Designing a helical minibinder against a Bacillales D-glucuronyl C5-epimerase

This site posed a mixed chemical problem: a binder had to cover nonpolar helical surface while accommodating the charged side chains and exposed loop backbone around it. The target was D-glucuronyl C5-epimerase from Bacillales, possibly a single domain of it.

Target sequence: MRVVPLFQKTVAEGGVRAQFEGTYDFYEECPTTPSSFILNGFMFSLIGLYDLHTASNQEDAHHLFQSGMRTLKRMLPLYDLGNRTAYDLTHYTAASGGPNIAKWGYHITHIHLLEALNSIHQDDEFETTLHRWKGYLQGKSGGV

The starting 90-residue binder met it with its second and third helices: ERERRRERRRRRRRRRRRDDDDDDDEDEDDLAFLFDAIKYYKSKFDRAAEFFDKWEDEGDHNYEETYNEETKVVKKMLKEWRKKLREFLE

In silico complex, binder last:
Amino acid sequence: MRVVPLFQKTVAEGGVRAQFEGTYDFYEECPTTPSSFILNGFMFSLIGLYDLHTASNQEDAHHLFQSGMRTLKRMLPLYDLGNRTAYDLTHYTAASGGPNIAKWGYHITHIHLLEALNSIHQDDEFETTLHRWKGYLQGKSGGV
Amino acid sequence: ERERRRERRRRRRRRRRRDDDDDDDEDEDDLAFLFDAIKYYKSKFDRAAEFFDKWEDEGDHNYEETYNEETKVVKKMLKEWRKKLREFLE
């Protein structure tokens, strides 16, 4: 039985691909309408796509990884609340309530997943972001 | 055993080079496997994070100690995730 790749199908088509700003591909943990953009699931997907590419030389996995890394870099500031990270972006997409603030366990998970991605492909914006997010654990506010 | 798996994959790939249409099916299966593996390991991360948050809520603790313990958990789980994926593909 052939299995259709879920990363290339949209949520409406029964897959996990969502679009941010019409051009940035995101891979949803919980496919919803409107999109939720849960951060940790997205970063897990990127790490997995990279490892699939390196282990099997899959060209599709490489393209999906590159596209998702573009998206992550674009979207990272939206998850930064100035004193913690957001778990998702439902406060933007659902137009209701305040941000879904990540509990400290999830905030620490965001740091470690982004560290793993930065070790795969170093990026100055990722390093700046990591510095800020680690600072929040010590009570610092964004901007310094 | 790993070597026998690699040899079987190389034989299949050599046979399929003459039939280009079939290579796309193998890539689709690997992506489906990856998605399932992500969901499985993500659920284990979620449980660890929720346990950690409950411990934080119920106990007096130091953020530095919390960060160090979470670091150990995340690093171990990332290693296990990447090892299992590599074993499946090799």

Every structure here, and every gain, loss or tie, was computed rather than measured. Each round mutated the parent, meaning the best design so far, and was compared with it.

Round 1 introduced A49W/R82K and was expected to give a weaker binder. In helix 2, A49 had rested against target G105 and Y106, while R82 in helix 3 had formed a salt bridge with target D51. The variant could not be placed reliably, so crowding by the tryptophan was only a plausible explanation.

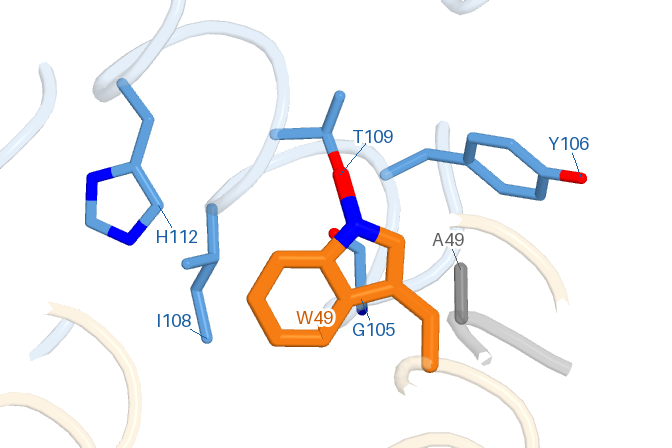
A49W near target G105, Y106 and T109, with the old side chain gray, the new one orange and target residues blue. Only one of the repeated predictions is pictured each time, with dashes for its possible hydrogen bonds; some don't hold up in repeat predictions, and the text doesn't count them.

In round 2, L34V/I38V produced what was expected to be a stronger binder, and it became the parent. In helix 2, V34 kept target G48 and L52 and exchanged L49 for F7, while V38 added target F44 to its S45 contact. The shorter side chains may have let the helix settle more snugly.

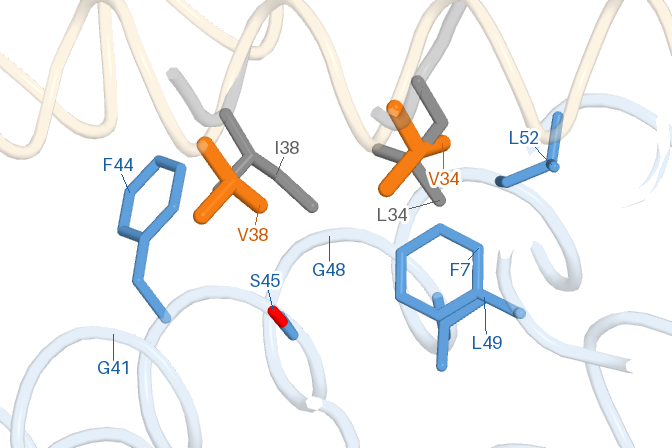
L34V/I38V with target F7, F44, S45, G48 and L52.

Round 3, Y63P/T71K, was expected to be a much stronger binder, and both helix 3 mutations were carried forward. Y63 had leaned on target L137, which proline only grazed, and K71 stayed against target H112 with less hydrogen bonding than threonine. These local changes did not explain the gain. Repositioning may have contributed, since binder D53 gained a hydrogen bond to the target Y106 backbone, and binder E56 and D57 reached target K103.

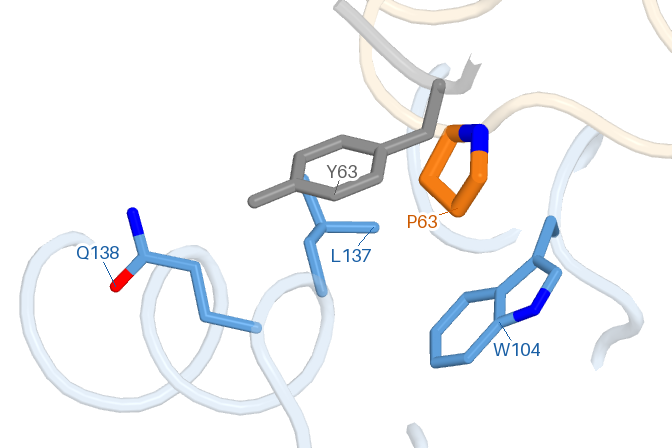
Y63P with target W104, L137 and Q138.

With L31R/D53L, round 4 was expected to yield a much weaker binder. In helix 2, L31 had lain against target F7 and L64, and D53 had hydrogen-bonded to the backbone of target G105 and Y106. No dependable binding arrangement emerged. Either putting charge into a greasy patch or removing a backbone partner could have been responsible.

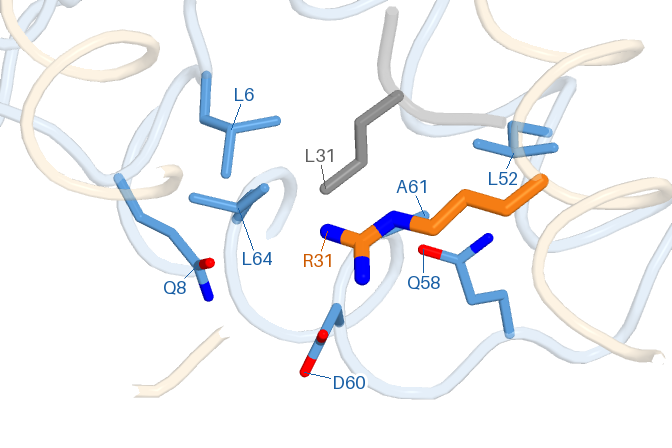
L31R, laid onto the earlier design's pose, with target L6, L52 and L64.

Round 5 tried E56L/E70D, for an expected weaker binder. L56, in helix 2, still touched target W104 but lost the hydrogen bond to its backbone and the salt bridge to target R84. In helix 3, E70 had hydrogen-bonded to target T109, whereas the shorter aspartate made no lasting contact. Both polarity and reach appeared to matter.

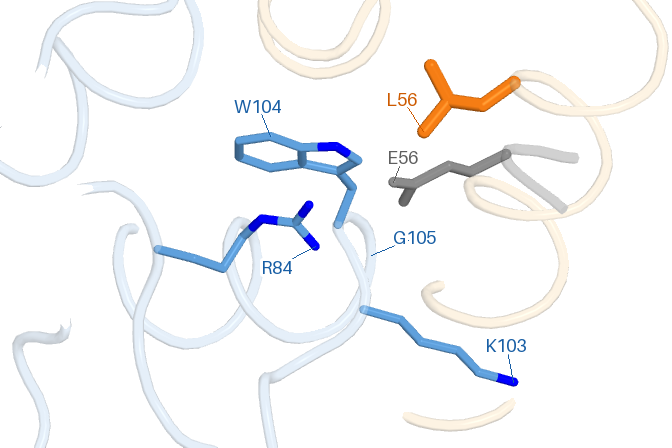
E56L with target R84, K103 and W104.

Y41F/D53N, in round 6, was expected to bind about as well as the parent, which was retained. F41, in helix 2, lost the tyrosine's contact with target F44. N53 kept the hydrogen bond to the target G105 backbone, though not to Y106, suggesting that a neutral amide could stand in for the acid.

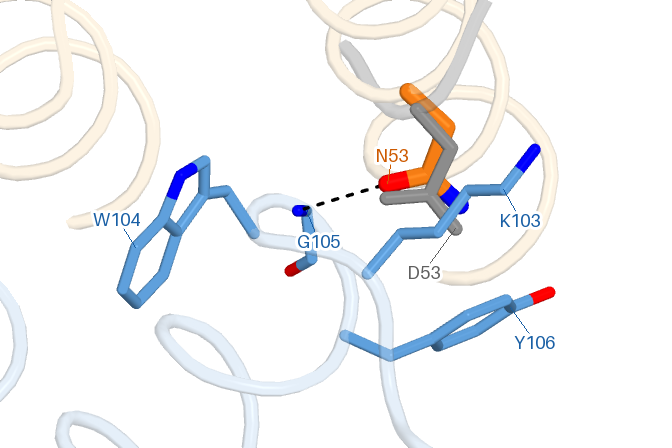
D53N with target K103, G105 and Y106.

A stronger binder was expected from A32N/L85I in round 7, and this became the parent. In helix 2, A32 had only brushed target V4, whereas N32 sat against target L6. In helix 3, I85 made lighter contact with target D51 and L52 than leucine had. Binder E64 also gained a hydrogen bond to target Q138, but the benefit could not be assigned to either mutation.

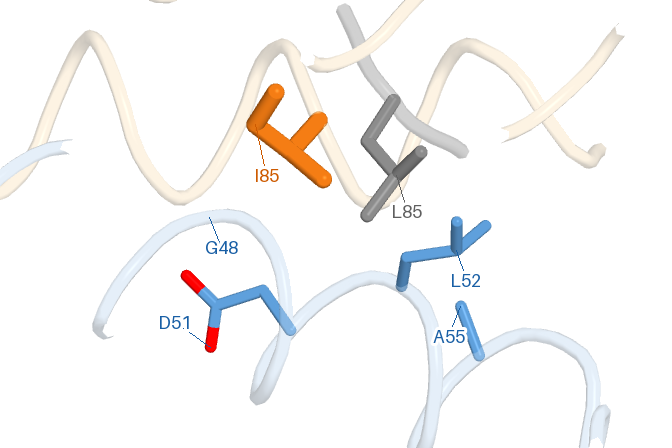
L85I with target G48, D51, L52 and A55.

Round 8 brought F35A/F45H and was expected to make a much weaker binder. In helix 2, F35 had covered target P5, F7 and V16, while alanine touched L6 and F7. H45 kept the phenylalanine's contact with target F44 and added a hydrogen bond to target T109, which may have been poor compensation for a more polar ring beside F44.

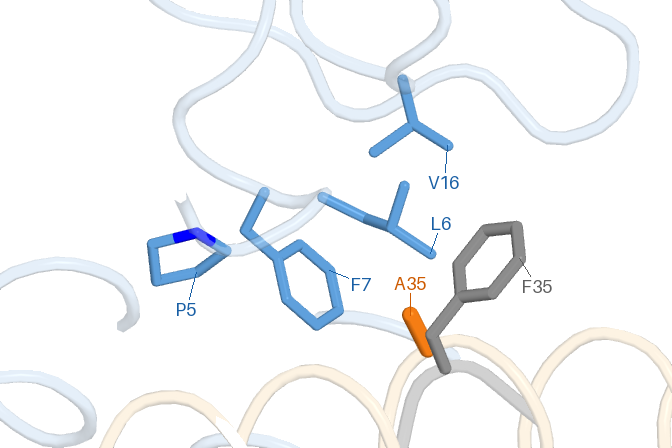
F35A with target P5, L6, F7 and V16.

The D27R/P63M variant of round 9 was expected to be a far weaker binder. R27, in helix 2, stayed on target Q58 and removed a like-charge pairing with target D60, and M63 touched target W104 and L137 as proline had. Neither explained the drop directly, though binder E56 lost its salt bridge to target R84, hinting at a shifted fit.

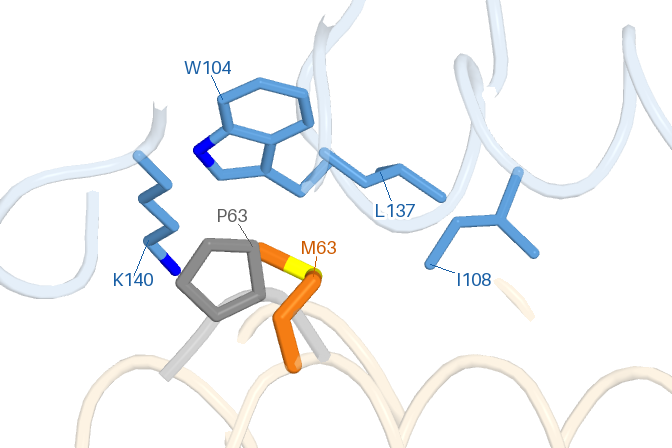
P63M with target W104, I108 and L137.

For F45Q/D53K in round 10, the expectation was a much weaker binder. The variant had no trustworthy modelled position. Glutamine removed the aromatic partner of target F44, and lysine replaced a hydrogen-bond acceptor with a positive charge near target K103, so either could have hurt.

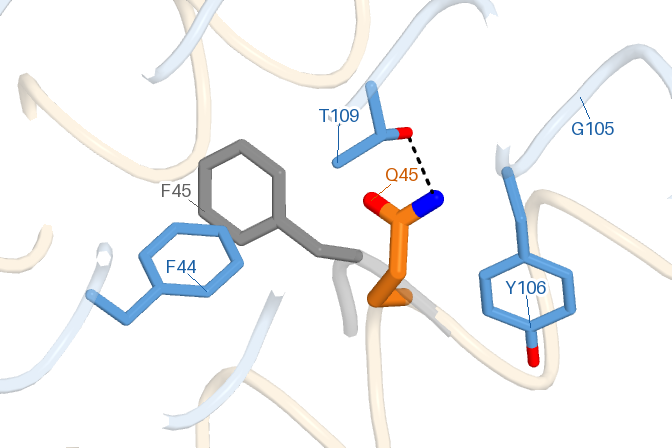
F45Q with target F44, Y106 and T109.

Round 11 combined E28K/D46S, both in helix 2, into a binder expected to be much weaker. K28 touched target P5 and replaced the salt bridge to target R2 with possible repulsion. S46 removed an acid near target E29 but also gave up the hydrogen bond to target Y106, perhaps the more valuable interaction.

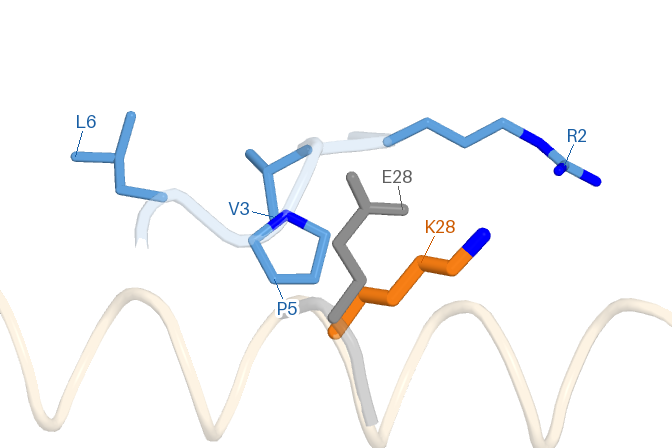
E28K with target R2, P5 and L6.

E28Y/D57N followed in round 12 and was expected to be a far weaker binder. Y28 left target R2 and L6 for V3, V4 and P5, while N57, in helix 2, lost the salt bridge to target K103. Binder D46 and D53 also lost their hydrogen bonds to target Y106, suggesting a loosened hold on that region.

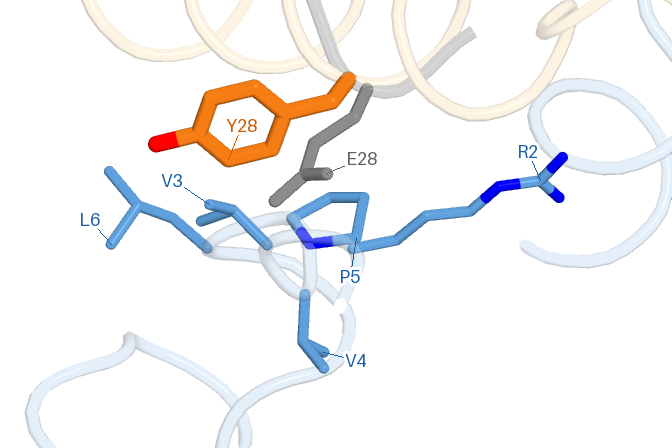
E28Y with target R2, V3, V4 and P5.

In round 13, E56F/E70V was expected to leave the binder much weaker. F56 lay on target W104 and K140, and V70 on target I108 and H112. As in round 5, the glutamates' polar links to target R84, W104 and T109 disappeared, and nonpolar contact apparently could not replace them.

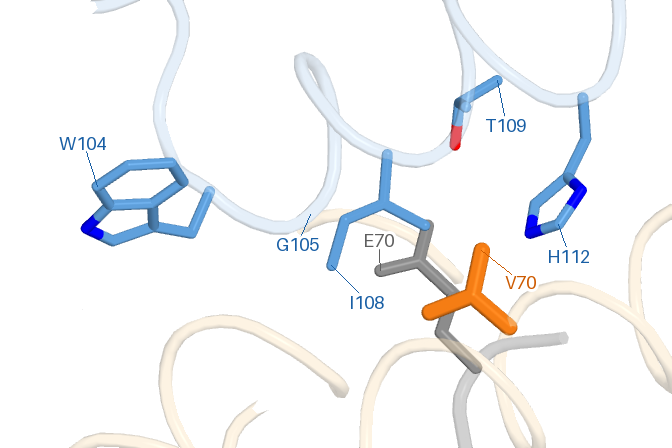
E70V with target I108, T109 and H112.

No real change in binding was expected from E28A/F35A in round 14, and the parent stayed. A28 touched target V3 and P5 without the R2 salt bridge, and A35 again met target L6 and F7. This tolerance pointed toward F45H as the problem in round 8. It also suggested that rounds 11 and 12 suffered from the incoming lysine and tyrosine, or from D46S and D57N, rather than simply from losing E28.

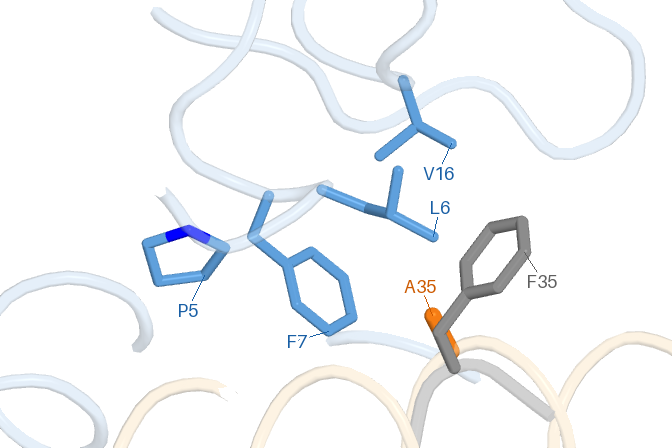
F35A with target P5, L6, F7 and V16.

Round 15, D29E/R82K, gave an expected much weaker binder. Binder position 29, in helix 2, made no persistent contact in either form. R82 had touched target I47 and I120 while forming a salt bridge with D51, but lysine merely touched D51. Arginine's broad guanidinium group probably suited this spot better, consistent with round 1.

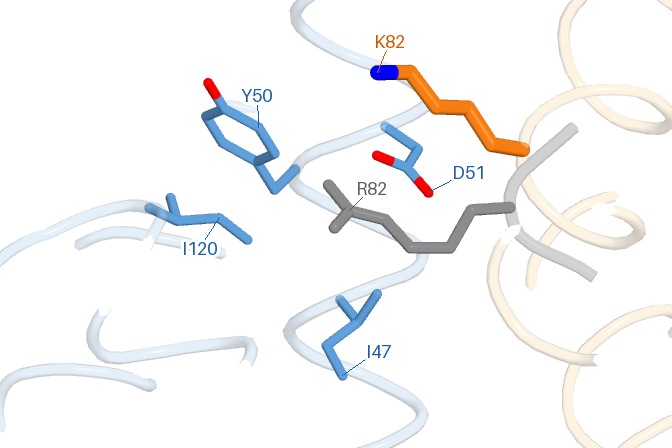
R82K with target I47, D51 and I120.

A much weaker binder was expected when round 16 introduced D53M/V74Q. M53 stayed against target K103 but lost the hydrogen bonds to the target G105 and Y106 backbone. In helix 3, Q74 added hydrogen bonds to target T109 and H112, where valine had simply rested on H112. Losing the backbone bonds seemed the likelier cause, as only asparagine had been tolerated in place of D53.

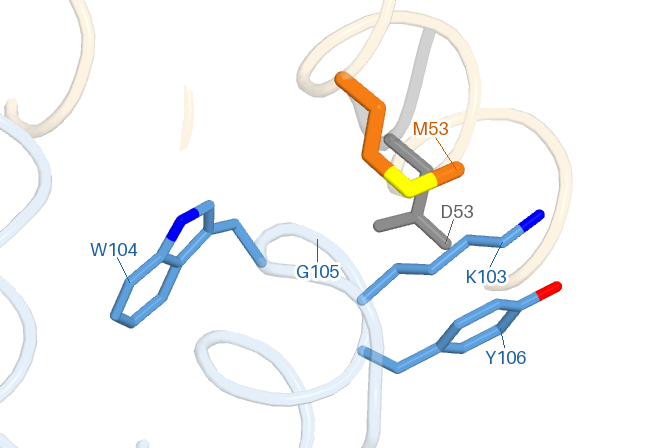
D53M with target K103, G105 and Y106.

Round 17 made V34A/E50V, which was expected to be a far weaker binder. A34 kept target L52 but no longer reached F7 or G48, while V50, in helix 2, touched target Y106 as glutamate had. Alanine probably left too much empty space, although E50V could have contributed.

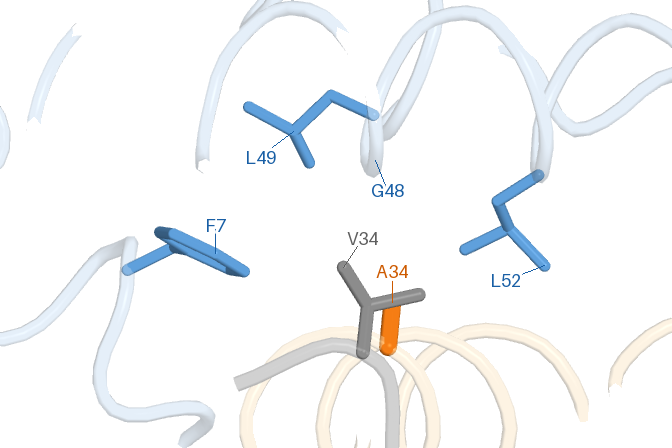
V34A with target F7, G48 and L52.

The best design overall came from round 7. It carried A32N/L34V/I38V/Y63P/T71K/L85I, had a confidently modelled interface and was expected to be a much stronger binder than the start.

Its sequence: ERERRRERRRRRRRRRRRDDDDDDDEDEDDLNFVFDAVKYYKSKFDRAAEFFDKWEDEGDHNPEETYNEEKKVVKKMLKEWRKKIREFLE

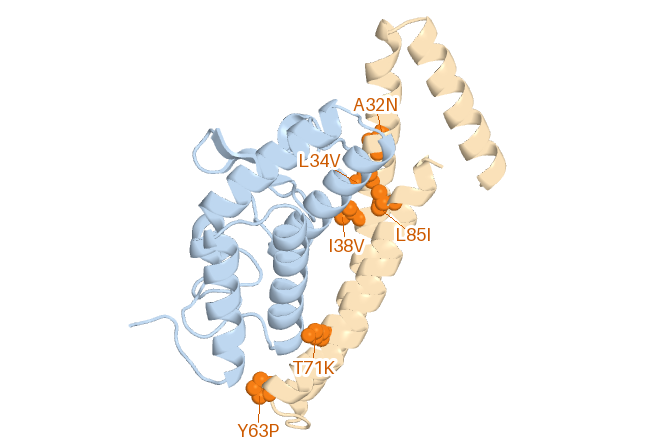
The final complex, with the target pale blue, the binder pale orange and side chains that differ from the start as orange spheres.

Because mutations came in pairs, preferences at single positions remained inferences. The predictions favored a closely fitted nonpolar core: binder L31 and V34 against target F7 and L52, V38 and F45 against target F44, and a small residue at 49. They also favored keeping P63/K71 and N32/I85, although contacts explained those pairs poorly.

Around that core, the predictions favored specific polar partners: binder aspartate or asparagine at 53 for the target G105 backbone, D46 for target Y106, E56 for target R84 and W104, D57 for target K103, E70 for target T109, and R82 for target D51. Binder positions 28 and 35 tolerated alanine together. The changes to avoid, by these predictions, were charge at 31, polar replacements at 45, bulk at 49, shrinking 34 to alanine, lysine at 28, 53 or 82, and greasy side chains in place of the acids at 53, 56 and 70.